# Side-chain swaps in a minibinder against the AP complex sigma subunit of Triparma

The target, AP complex subunit sigma from Triparma: MIKAVLIINNHGLPRLQKYFSPLPPSHTPPTLTRHIFNSIASRPDSFCNYLNLHIEDWGDVKLIYRHYATLYFVFAVDSQESDLGILDLIQVFVESLDKCFCNVCELDLIFHSDKVHYVLDEIVSGGMVLETNISMVLESVREQGKLGKSSLRMGEGKQNDVYRR

The starting minibinder, 70 residues long: SEKEILRKMLKMVLEFIEKGESYEEMEKKMKEEGGEEVDEYLEIIKELIERYGKDKRELKKLIKRLLREQ

Computed backbone of the complex, before any changes:
């Protein structure tokens, strides 16, 4: 099971946080993010891309991560998940974002966090892998974008009503 | 908020591009206008410029996209 997915910058600031399991009572989202960041950020990039971590109420958890310039992509998973499978899933997620934003940067994650969450939700649902085909993920993102634009263009959108009033 | 600080900094990057100022001059101006709050975001701005700054047209397009969409 995937317990959580995080994107954290080089300073420990979260850019995405998704939890598929209840947080342990000893943690809030900020304290857990800090604990995860402190565990991985001191490691040289040449080190193995995984480490075991004990988190109360989650038990023994693996942090599987990759460092892309200013961003750590981190999956916190239990022992049922394959290390190589999760590394492949990180690649799928990063490549999907990179294609959605045409060379994704940290600012895209800040200004378009809803789209980043949508991409993740096409790949992982309920702590389980949903989709690994990047073309299918991108098609879903394009279709969602078209539906949003059609709604606004039909003049039945919330914005038109507020503007006229 | 983080978005509002970053929006202001991105507008200053557009001015830097148009005026032909150095990165050091821009950074100094950002610190003068924003104080300690901008320090957290200067590395993000620096990496944006380093990554895209070789083609100022593409950097300008990216910044305008970011500012317009949100």
């Amino acid at each position: 099971m995937i317990k959580a997915v995080l994107i954290i910058n080089n300073h420990g600031l979260p850019r995405l946080q998704k939890y598929f399991s209840p947080l342990p009572p000893s943690h809030t989202p900020p304290t857990l993010t800090r604990h995860i960041f402190n565990s991985i950020a001191s490691r040289p990039d040449s080190f193995c891309n995984y480490l075991n971590l004990h988190i109360e109420d989650w038990g023994d958890v693996k942090l599987i991560y990759r460092h892309y310039a200013t961003l750590y992509f981190v999956f916190a998973v239990d022992s049922q998940e394959s290390d190589l499978g999760i590394l492949d899933l990180i690649q799928v997620f990063v490549e999907s974002l990179d294609k959605c934003f045409c060379n994704v940067c940290e600012l895209d994650l800040i200004f378009h966090s809803d789209k980043v969450h949508y991409v993740l939700d096409e790949i992982v649902s309920g702590g389980m892998v949903l989709e690994t085909n990047i073309s299918m993920v991108l098609e879903s993102v394009r279709e969602q974008g078209k539906l949003g634009k059609s709604s606004l263009r039909m003049g039945e959108g919330k914005q038109n009503d507020v503007y006229r009033r | 908020s983080e978005k509002e600080i970053l929006r202001k900094m991105l507008k200053m990057v557009l001015e830097f591009i148009e005026k032909g100022e150095s990165y050091e001059e821009m950074e100094k101006k950002m610190k003068e206008e924003g104080g300690e709050e901008v320090d957290e975001y200067l590395e993000i701005i620096k990496e944006l410029i380093e990554r895209y700054g070789k083609d100022k047209r593409e950097l300008k397009k990216l910044i305008k996209r970011l500012l317009r969409e949100q």

The site centres on a helical stretch of the target, where hydrophobic L107, I110 and F111 lie beside acidic E106 and D108. Around it are the target's loop residues H11, T70, C102 to C105 and H112, and the strand residue R15.

In the starting binder, helix 1 covers the hydrophobic patch with K3, L6, R7 and L10, while E2 forms a salt bridge with target R15. Helix 3 places I44 and L48 against target L107. Helix 4 adds L66 to the patch and pairs R65 with target D108.

All structures and binding changes described here are computational predictions rather than experimental observations. Each mutant is made from and compared with the current lead, the best design up to that point.

## 1. R7Q and R51H

Together, R7Q in helix 1 and R51H in helix 3 are predicted to leave binding essentially unchanged. Glutamine lies against target F111 as arginine did, while histidine gives up the hydrogen bond from R51 to target N103. Neither arginine appears essential, and the starting design remains the current lead.

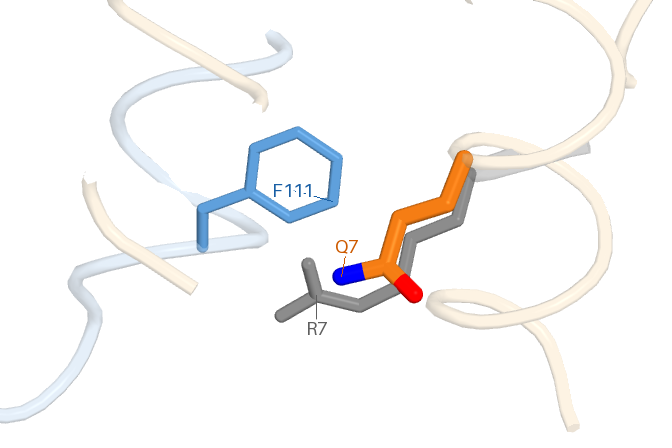
R7Q beside target F111, with the old side chain in gray, the new one in orange and the target in blue. Throughout, dashed lines are the polar contacts of just the one model drawn; the description keeps to bonds found in a majority of the models.

## 2. R51S

R51S makes little difference to predicted binding and is not kept. The short serine has no lasting contact with the target, so the hydrogen bond to target N103 is again lost. An exposed polar bond competes with water, which may explain why it seems worth so little.

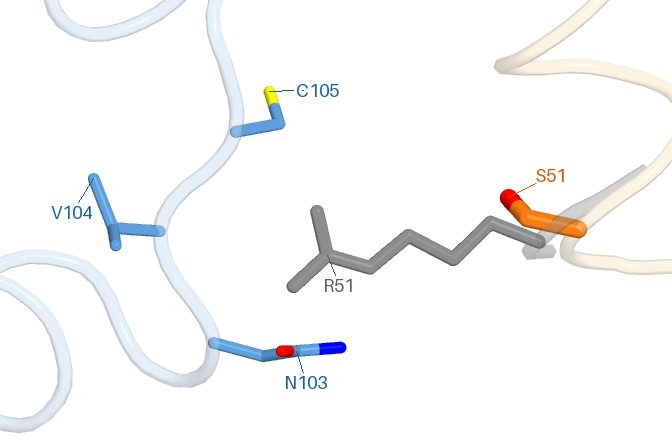
R51S near target N103, V104 and C105.

## 3. E47Y

With E47Y in helix 3, predicted binding stays about level. Tyrosine removes a negative charge from beside target E106 and rests against target A69 and T70. Binder E40, E43 and R51 gain contacts, while binder L66 loses target D108. These changes may offset one another, and the swap is set aside.

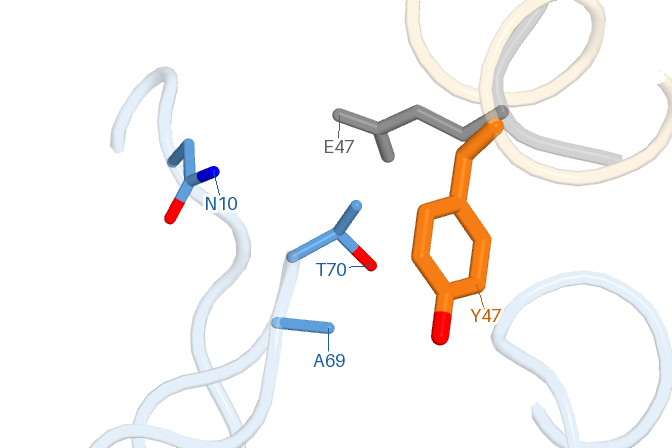
E47Y with target N10, A69 and T70.

## 4. R51F

R51F is predicted to strengthen binding, and this mutant becomes the current lead. The hydrogen bond to target N103 gives way to a nonpolar contact with target A69. Binder R65 also gains a hydrogen bond to the backbone of target F101, and binder L66 meets target C105. Since replacing the arginine with serine or histidine was neutral, the benefit probably comes from fitting a large hydrophobic ring against this edge of the site.

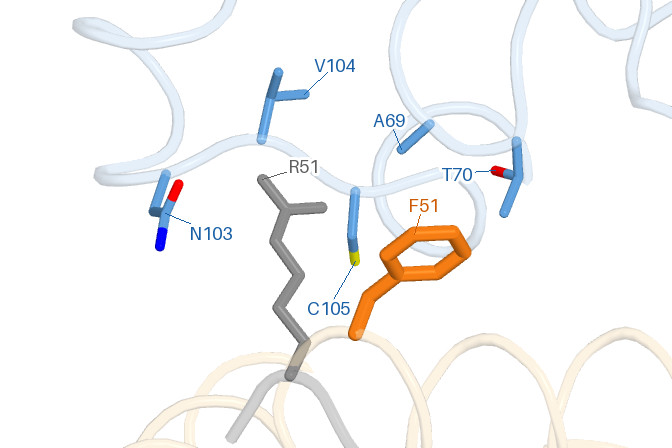
R51F among target A69, T70 and N103 to C105.

## 5. R65N and Q70F

Combining R65N in helix 4 with Q70F at the C-terminus is predicted to weaken binding greatly. R65 had bonded to the target's F101 backbone and D108 carboxylate, and Q70 lay against target F111. The binder now docks differently, with N65 hydrogen-bonded to target H11 and F70 on target L107. Losing the long cationic side chain is a plausible cause, but the two swaps cannot be separated, and both are dropped.

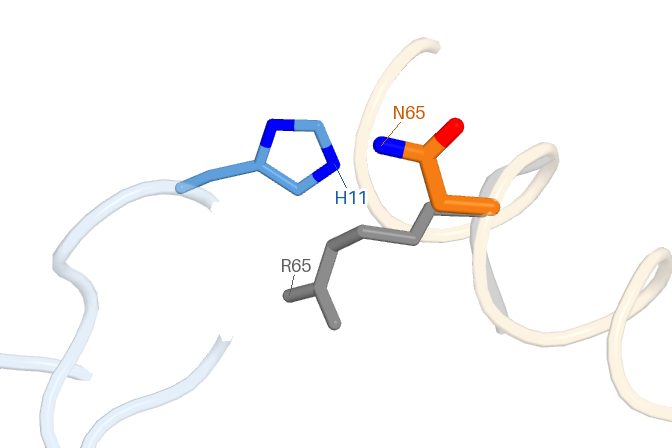
R65N near target H11, with the old binder superimposed on the new pose.

## 6. L48W and Q70I

A large loss of predicted binding follows L48W in helix 3 together with Q70I, so neither is retained. Tryptophan keeps the leucine's contact with target L107, whereas isoleucine loses the glutamine's contact with target F111. Binder E40 and Y41 gain contacts, but L6 leaves target I110 and L10 leaves target L107 and F111. The bulky indole may lever helix 1 off the patch, although the terminal swap could also contribute.

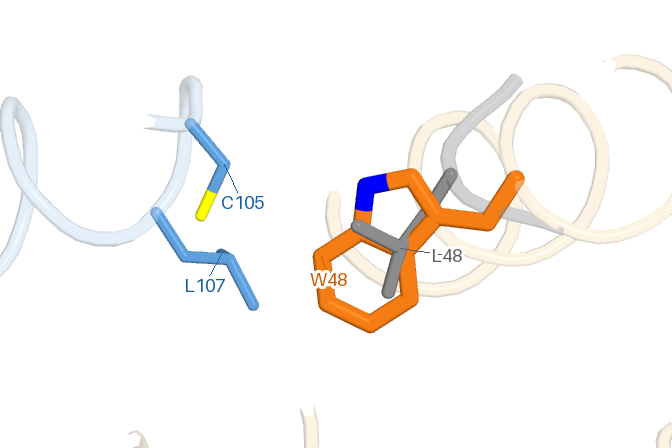
L48W beside target C105 and L107.

## 7. Y52W

Y52W in helix 3 is predicted to weaken binding and is discarded. Tyrosine only grazes target N103 and C105, while tryptophan makes a fuller contact with target N103. The contacts alone do not explain the loss.

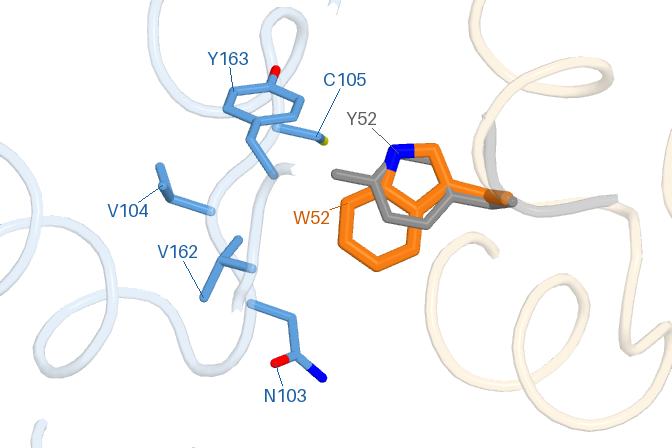
Y52W with target N103 to C105, V162 and Y163, the old binder overlaid on the new pose.

## 8. E47D and Q70Y

The pair E47D and Q70Y is predicted to strengthen binding, and both pass into the current lead. Aspartate retains the glutamate's hydrogen bond to target H11, its contact with target T70 and its proximity to target E106, and adds packing against that histidine. Tyrosine keeps the contact with target F111, adds target H112, and hydrogen-bonds to the target's D108 and L107 backbone.

Elsewhere, binder E40 pairs with target R15, Y41 reaches target F111 and R65 bonds to the target's N103 backbone, while L6 and L10 lose hydrophobic contacts. A ring bearing a hydroxyl suits this mixed surface, but neither swap is tested alone, so the gain belongs to the pair.

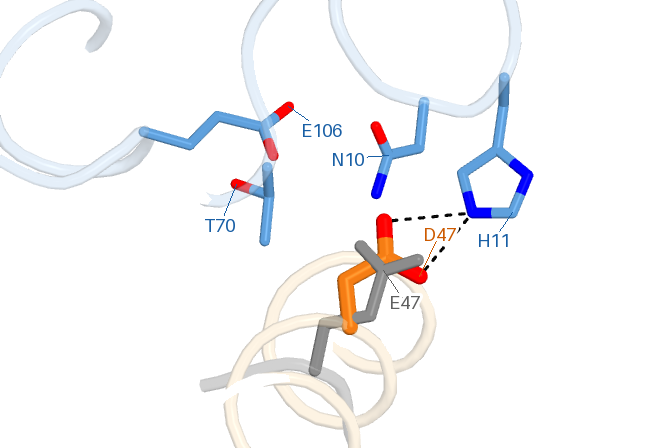
E47D among target N10, H11, T70 and E106.

## 9. I44M

I44M in helix 3 is predicted to weaken binding sharply and is rejected. Methionine touches target E106 and L107, as isoleucine did, and extends to target I110. However, the binder moves, separating its E40, Y41 and D47 from target R15, F111 and T70, respectively. The compact, branched isoleucine may seat the helix better than a longer, flexible chain.

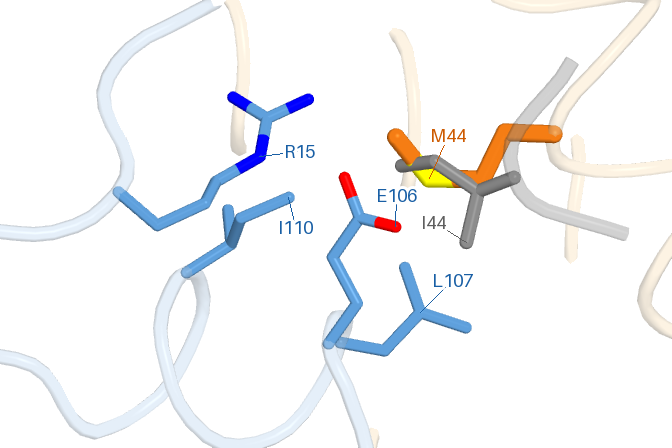
I44M with target R15, E106, L107 and I110.

## 10. E58K and L66Y

Two swaps in helix 4, E58K and L66Y, give much weaker predicted binding, and the current lead stands. Position 58 stays clear of the target with either charge. At position 66, the leucine's contact with target C105 is replaced by contacts with target L107, D108 and F111, including a hydrogen bond to the aspartate. The binder resettles, gaining contacts on helix 1 and losing others on helix 3. Accommodating the ring may be costly, though an effect of the charge reversal is not excluded.

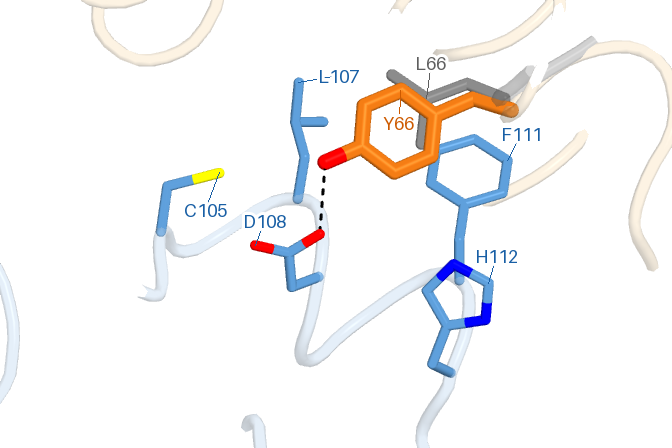
L66Y with target C105, L107, D108, F111 and H112, the old binder superimposed on the new pose.

## 11. E43D

E43D in helix 3 is predicted to weaken binding severely and is not kept. Both acids touch target H11, but the binder is displaced: its E40 loses target R15, Y41 loses target F111, and D47 loses its packing against target H11. Binder E2 and L6 do reach target I110. One interpretation is that the shorter side chain can keep its contact only if the helix moves.

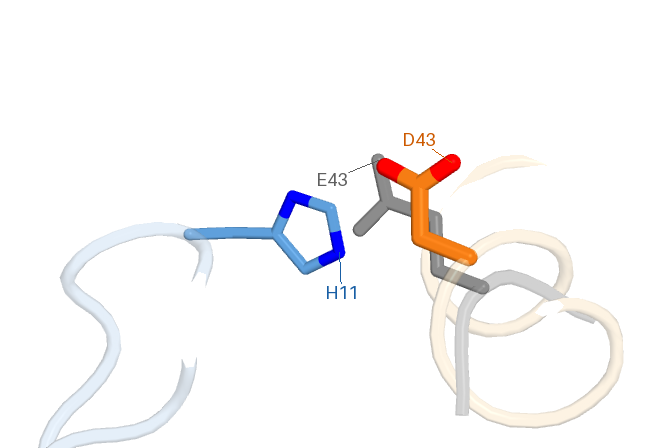
E43D beside target H11.

## 12. L62K

L62K in helix 4 is predicted to strengthen binding and is carried forward. Leucine simply rested against target C105, whereas lysine forms a salt bridge with target D108 and hydrogen-bonds to the backbone of target F101 and N103. A carboxylate and backbone carbonyls make a favorable setting for an ammonium group, which probably accounts for the gain.

The binder also repositions. Its E2 regains target R15 and its K3 and L6 meet target I110, while E40, Y41 and D47 give up contacts.

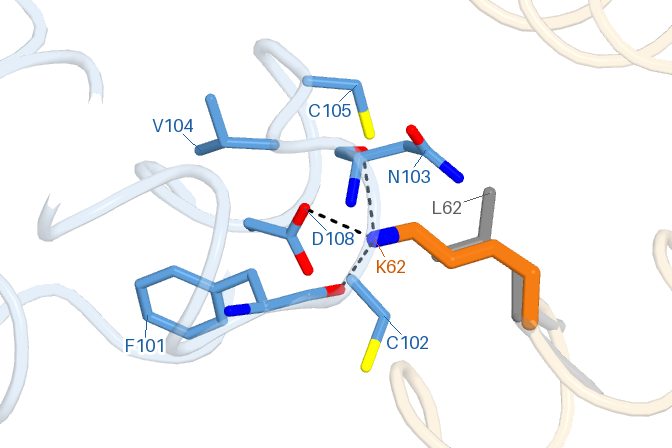
L62K among target F101 to C105 and D108, with the old binder overlaid on the new pose.

## 13. K3D and E69S

Predicted binding weakens when K3D in helix 1 is combined with E69S in the terminal loop, and both are dropped. Lysine spans target I110 and F111, but aspartate reaches only the latter. Neither residue at position 69 engages the target, and the backbone of binder L66 loses its hydrogen bond to target H112. A short acid probably covers the hydrophobic patch less well than lysine's methylene chain, though its effect is not isolated.

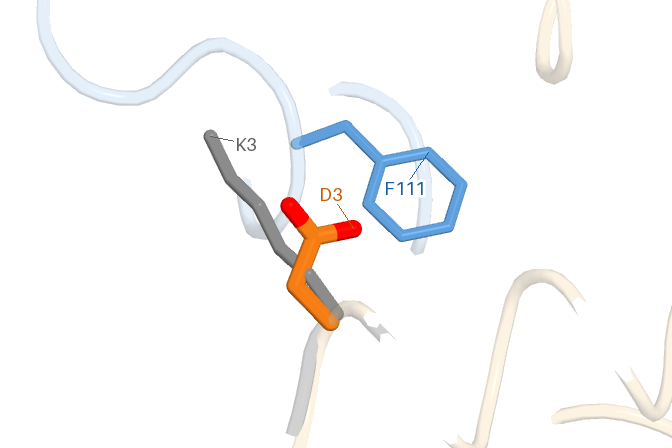
K3D beside target F111, with the old binder superimposed on the new pose.

## 14. E43D

Made in the lead that carries K62, E43D is again predicted to weaken binding, though less severely, and is again rejected. Either acid hydrogen-bonds to target H11, but the mutant lacks the bond between the binder's L66 backbone and target H112. The repeated loss suggests that glutamate's extra reach matters to how the binder sits.

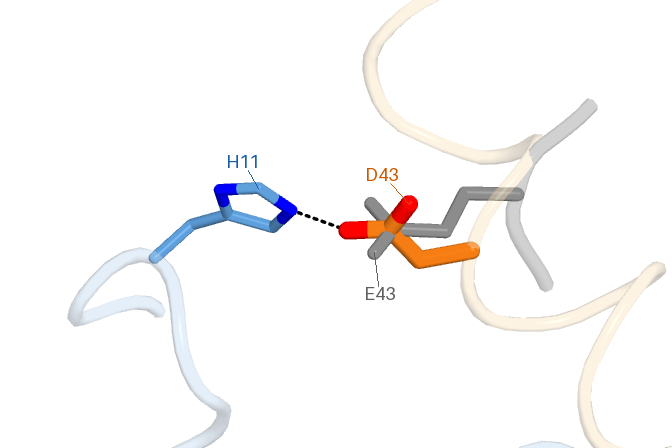
E43D and the neighboring target H11.

## 15. L66Y

On its own, L66Y is predicted to weaken binding, leaving the current lead in place. Tyrosine preserves the contacts with target L107 and D108, adds target F111, and hydrogen-bonds to the side chain and backbone of target D108. Its own backbone no longer bonds to target H112, however, and binder R65 parts from target C102. The larger ring appears to disturb more than its new bonds repay.

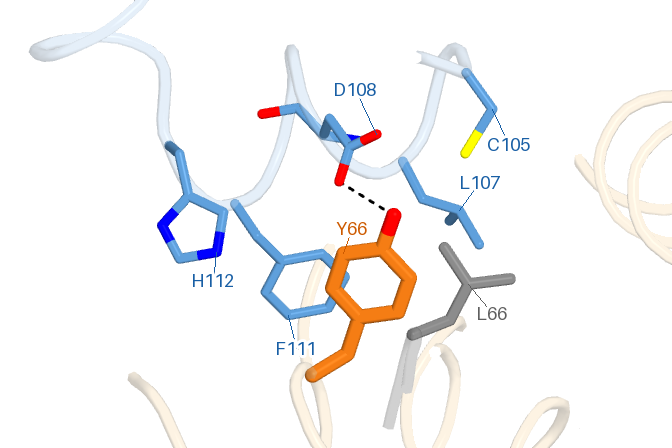
L66Y among target C105, L107, D108, F111 and H112.

## 16. K3R and E43D

The mutant carrying K3R and E43D has weaker predicted binding and is set aside. Arginine stays on target F111 and bonds to its backbone, but leaves target I110. Aspartate only brushes target H11, to which glutamate was hydrogen-bonded. Binder L66 gains target F111 while losing its bond to target H112. Because E43D is unfavorable alone, K3R need not be responsible.

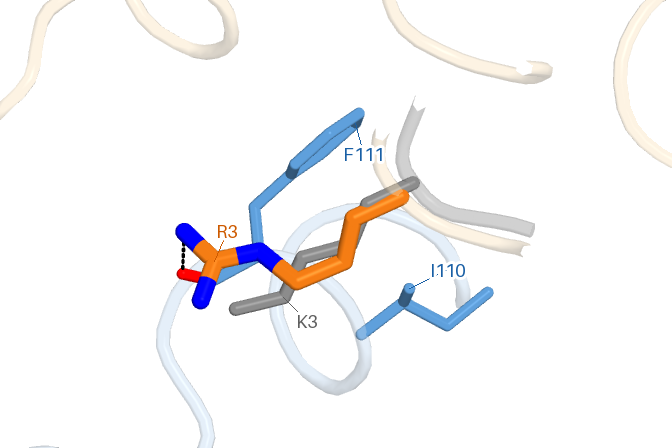
K3R near target I110 and F111.

## 17. L6K and L66Y

L6K in helix 1, together with L66Y, is predicted to weaken binding greatly, and neither is adopted. L6 spans target L107, I110 and F111, whereas lysine retains only the last. Y66 again bonds to target D108 and lies across the patch. As the binder moves, its E2, K3 and R7 lose contacts while E40 and I44 gain some. The loss exceeds that of L66Y alone, suggesting that a charge is poorly tolerated at the hydrophobic centre.

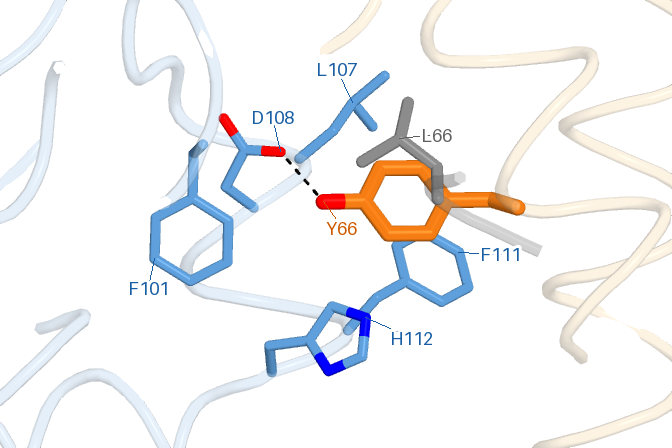
L66Y with target F101, L107, D108, F111 and H112.

## 18. E2Q and R68K

Pairing E2Q in helix 1 with R68K in the terminal loop is predicted to weaken binding, so the current lead is retained. Glutamine still touches target I110 but cannot form the salt bridge with target R15. Position 68 loses a marginal contact with target H112, and the binder's L66 backbone loses its bond there, although L10 and L66 gain hydrophobic contacts. The missing charge pair is the likelier cause, but the swaps are not tested separately.

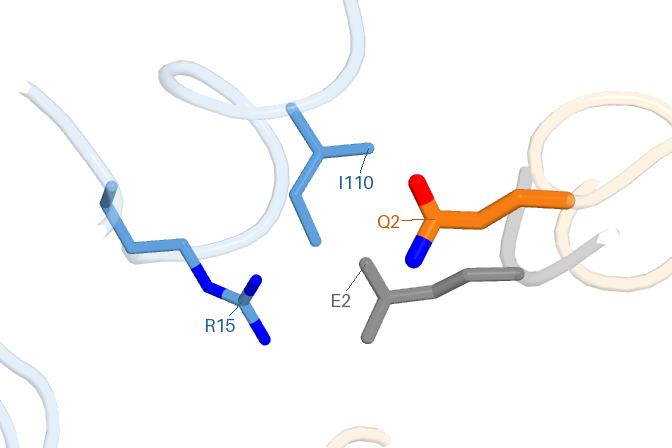
E2Q beside target R15 and I110.

## The final design and what the target favors

The best design is mutant 12, which carries E47D, R51F, L62K and Q70Y. It is predicted to bind far more strongly than the starting design, and its interface is modelled with confidence.

Its sequence: SEKEILRKMLKMVLEFIEKGESYEEMEKKMKEEGGEEVDEYLEIIKDLIEFYGKDKRELKKKIKRLLREY

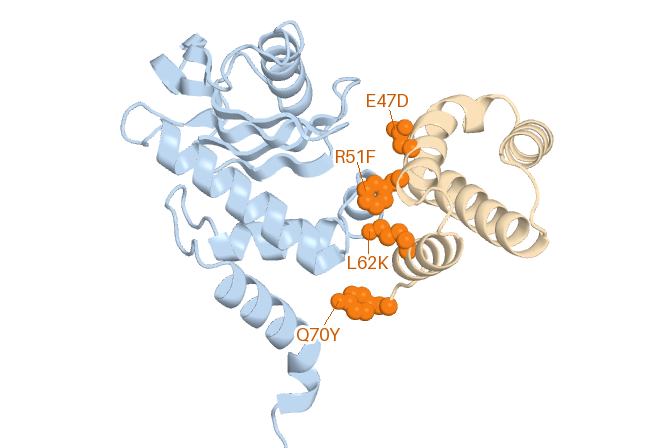
The final complex, with the target in pale blue, the binder in pale orange and side chains that differ from the start as orange spheres.

The predictions favor a binder that covers target L107, I110 and F111 with medium-sized aliphatic side chains at L6, L10, I44, L48 and L66, helped by the long chains of K3 and R7. Around this core they favor complementary polar groups with sufficient reach: K62 for the target's D108 and nearby backbone, E43 for target H11, and probably E2 for target R15. At the rim, phenylalanine is preferred at binder position 51, where it finally rests against target N103. Binder D47 and Y70 are supported only as a pair, and neither is among the final design's main contacts. R65 seems worth keeping, though that evidence also comes from a double swap.

The predictions disfavor longer or bulkier replacements at binder positions 44, 52 and 66, and possibly 48, as well as a charge at position 6 and a shortened acid at position 43. Several of these swaps add local contacts yet lower predicted binding, so a new contact is best judged together with what it displaces across the rest of the interface.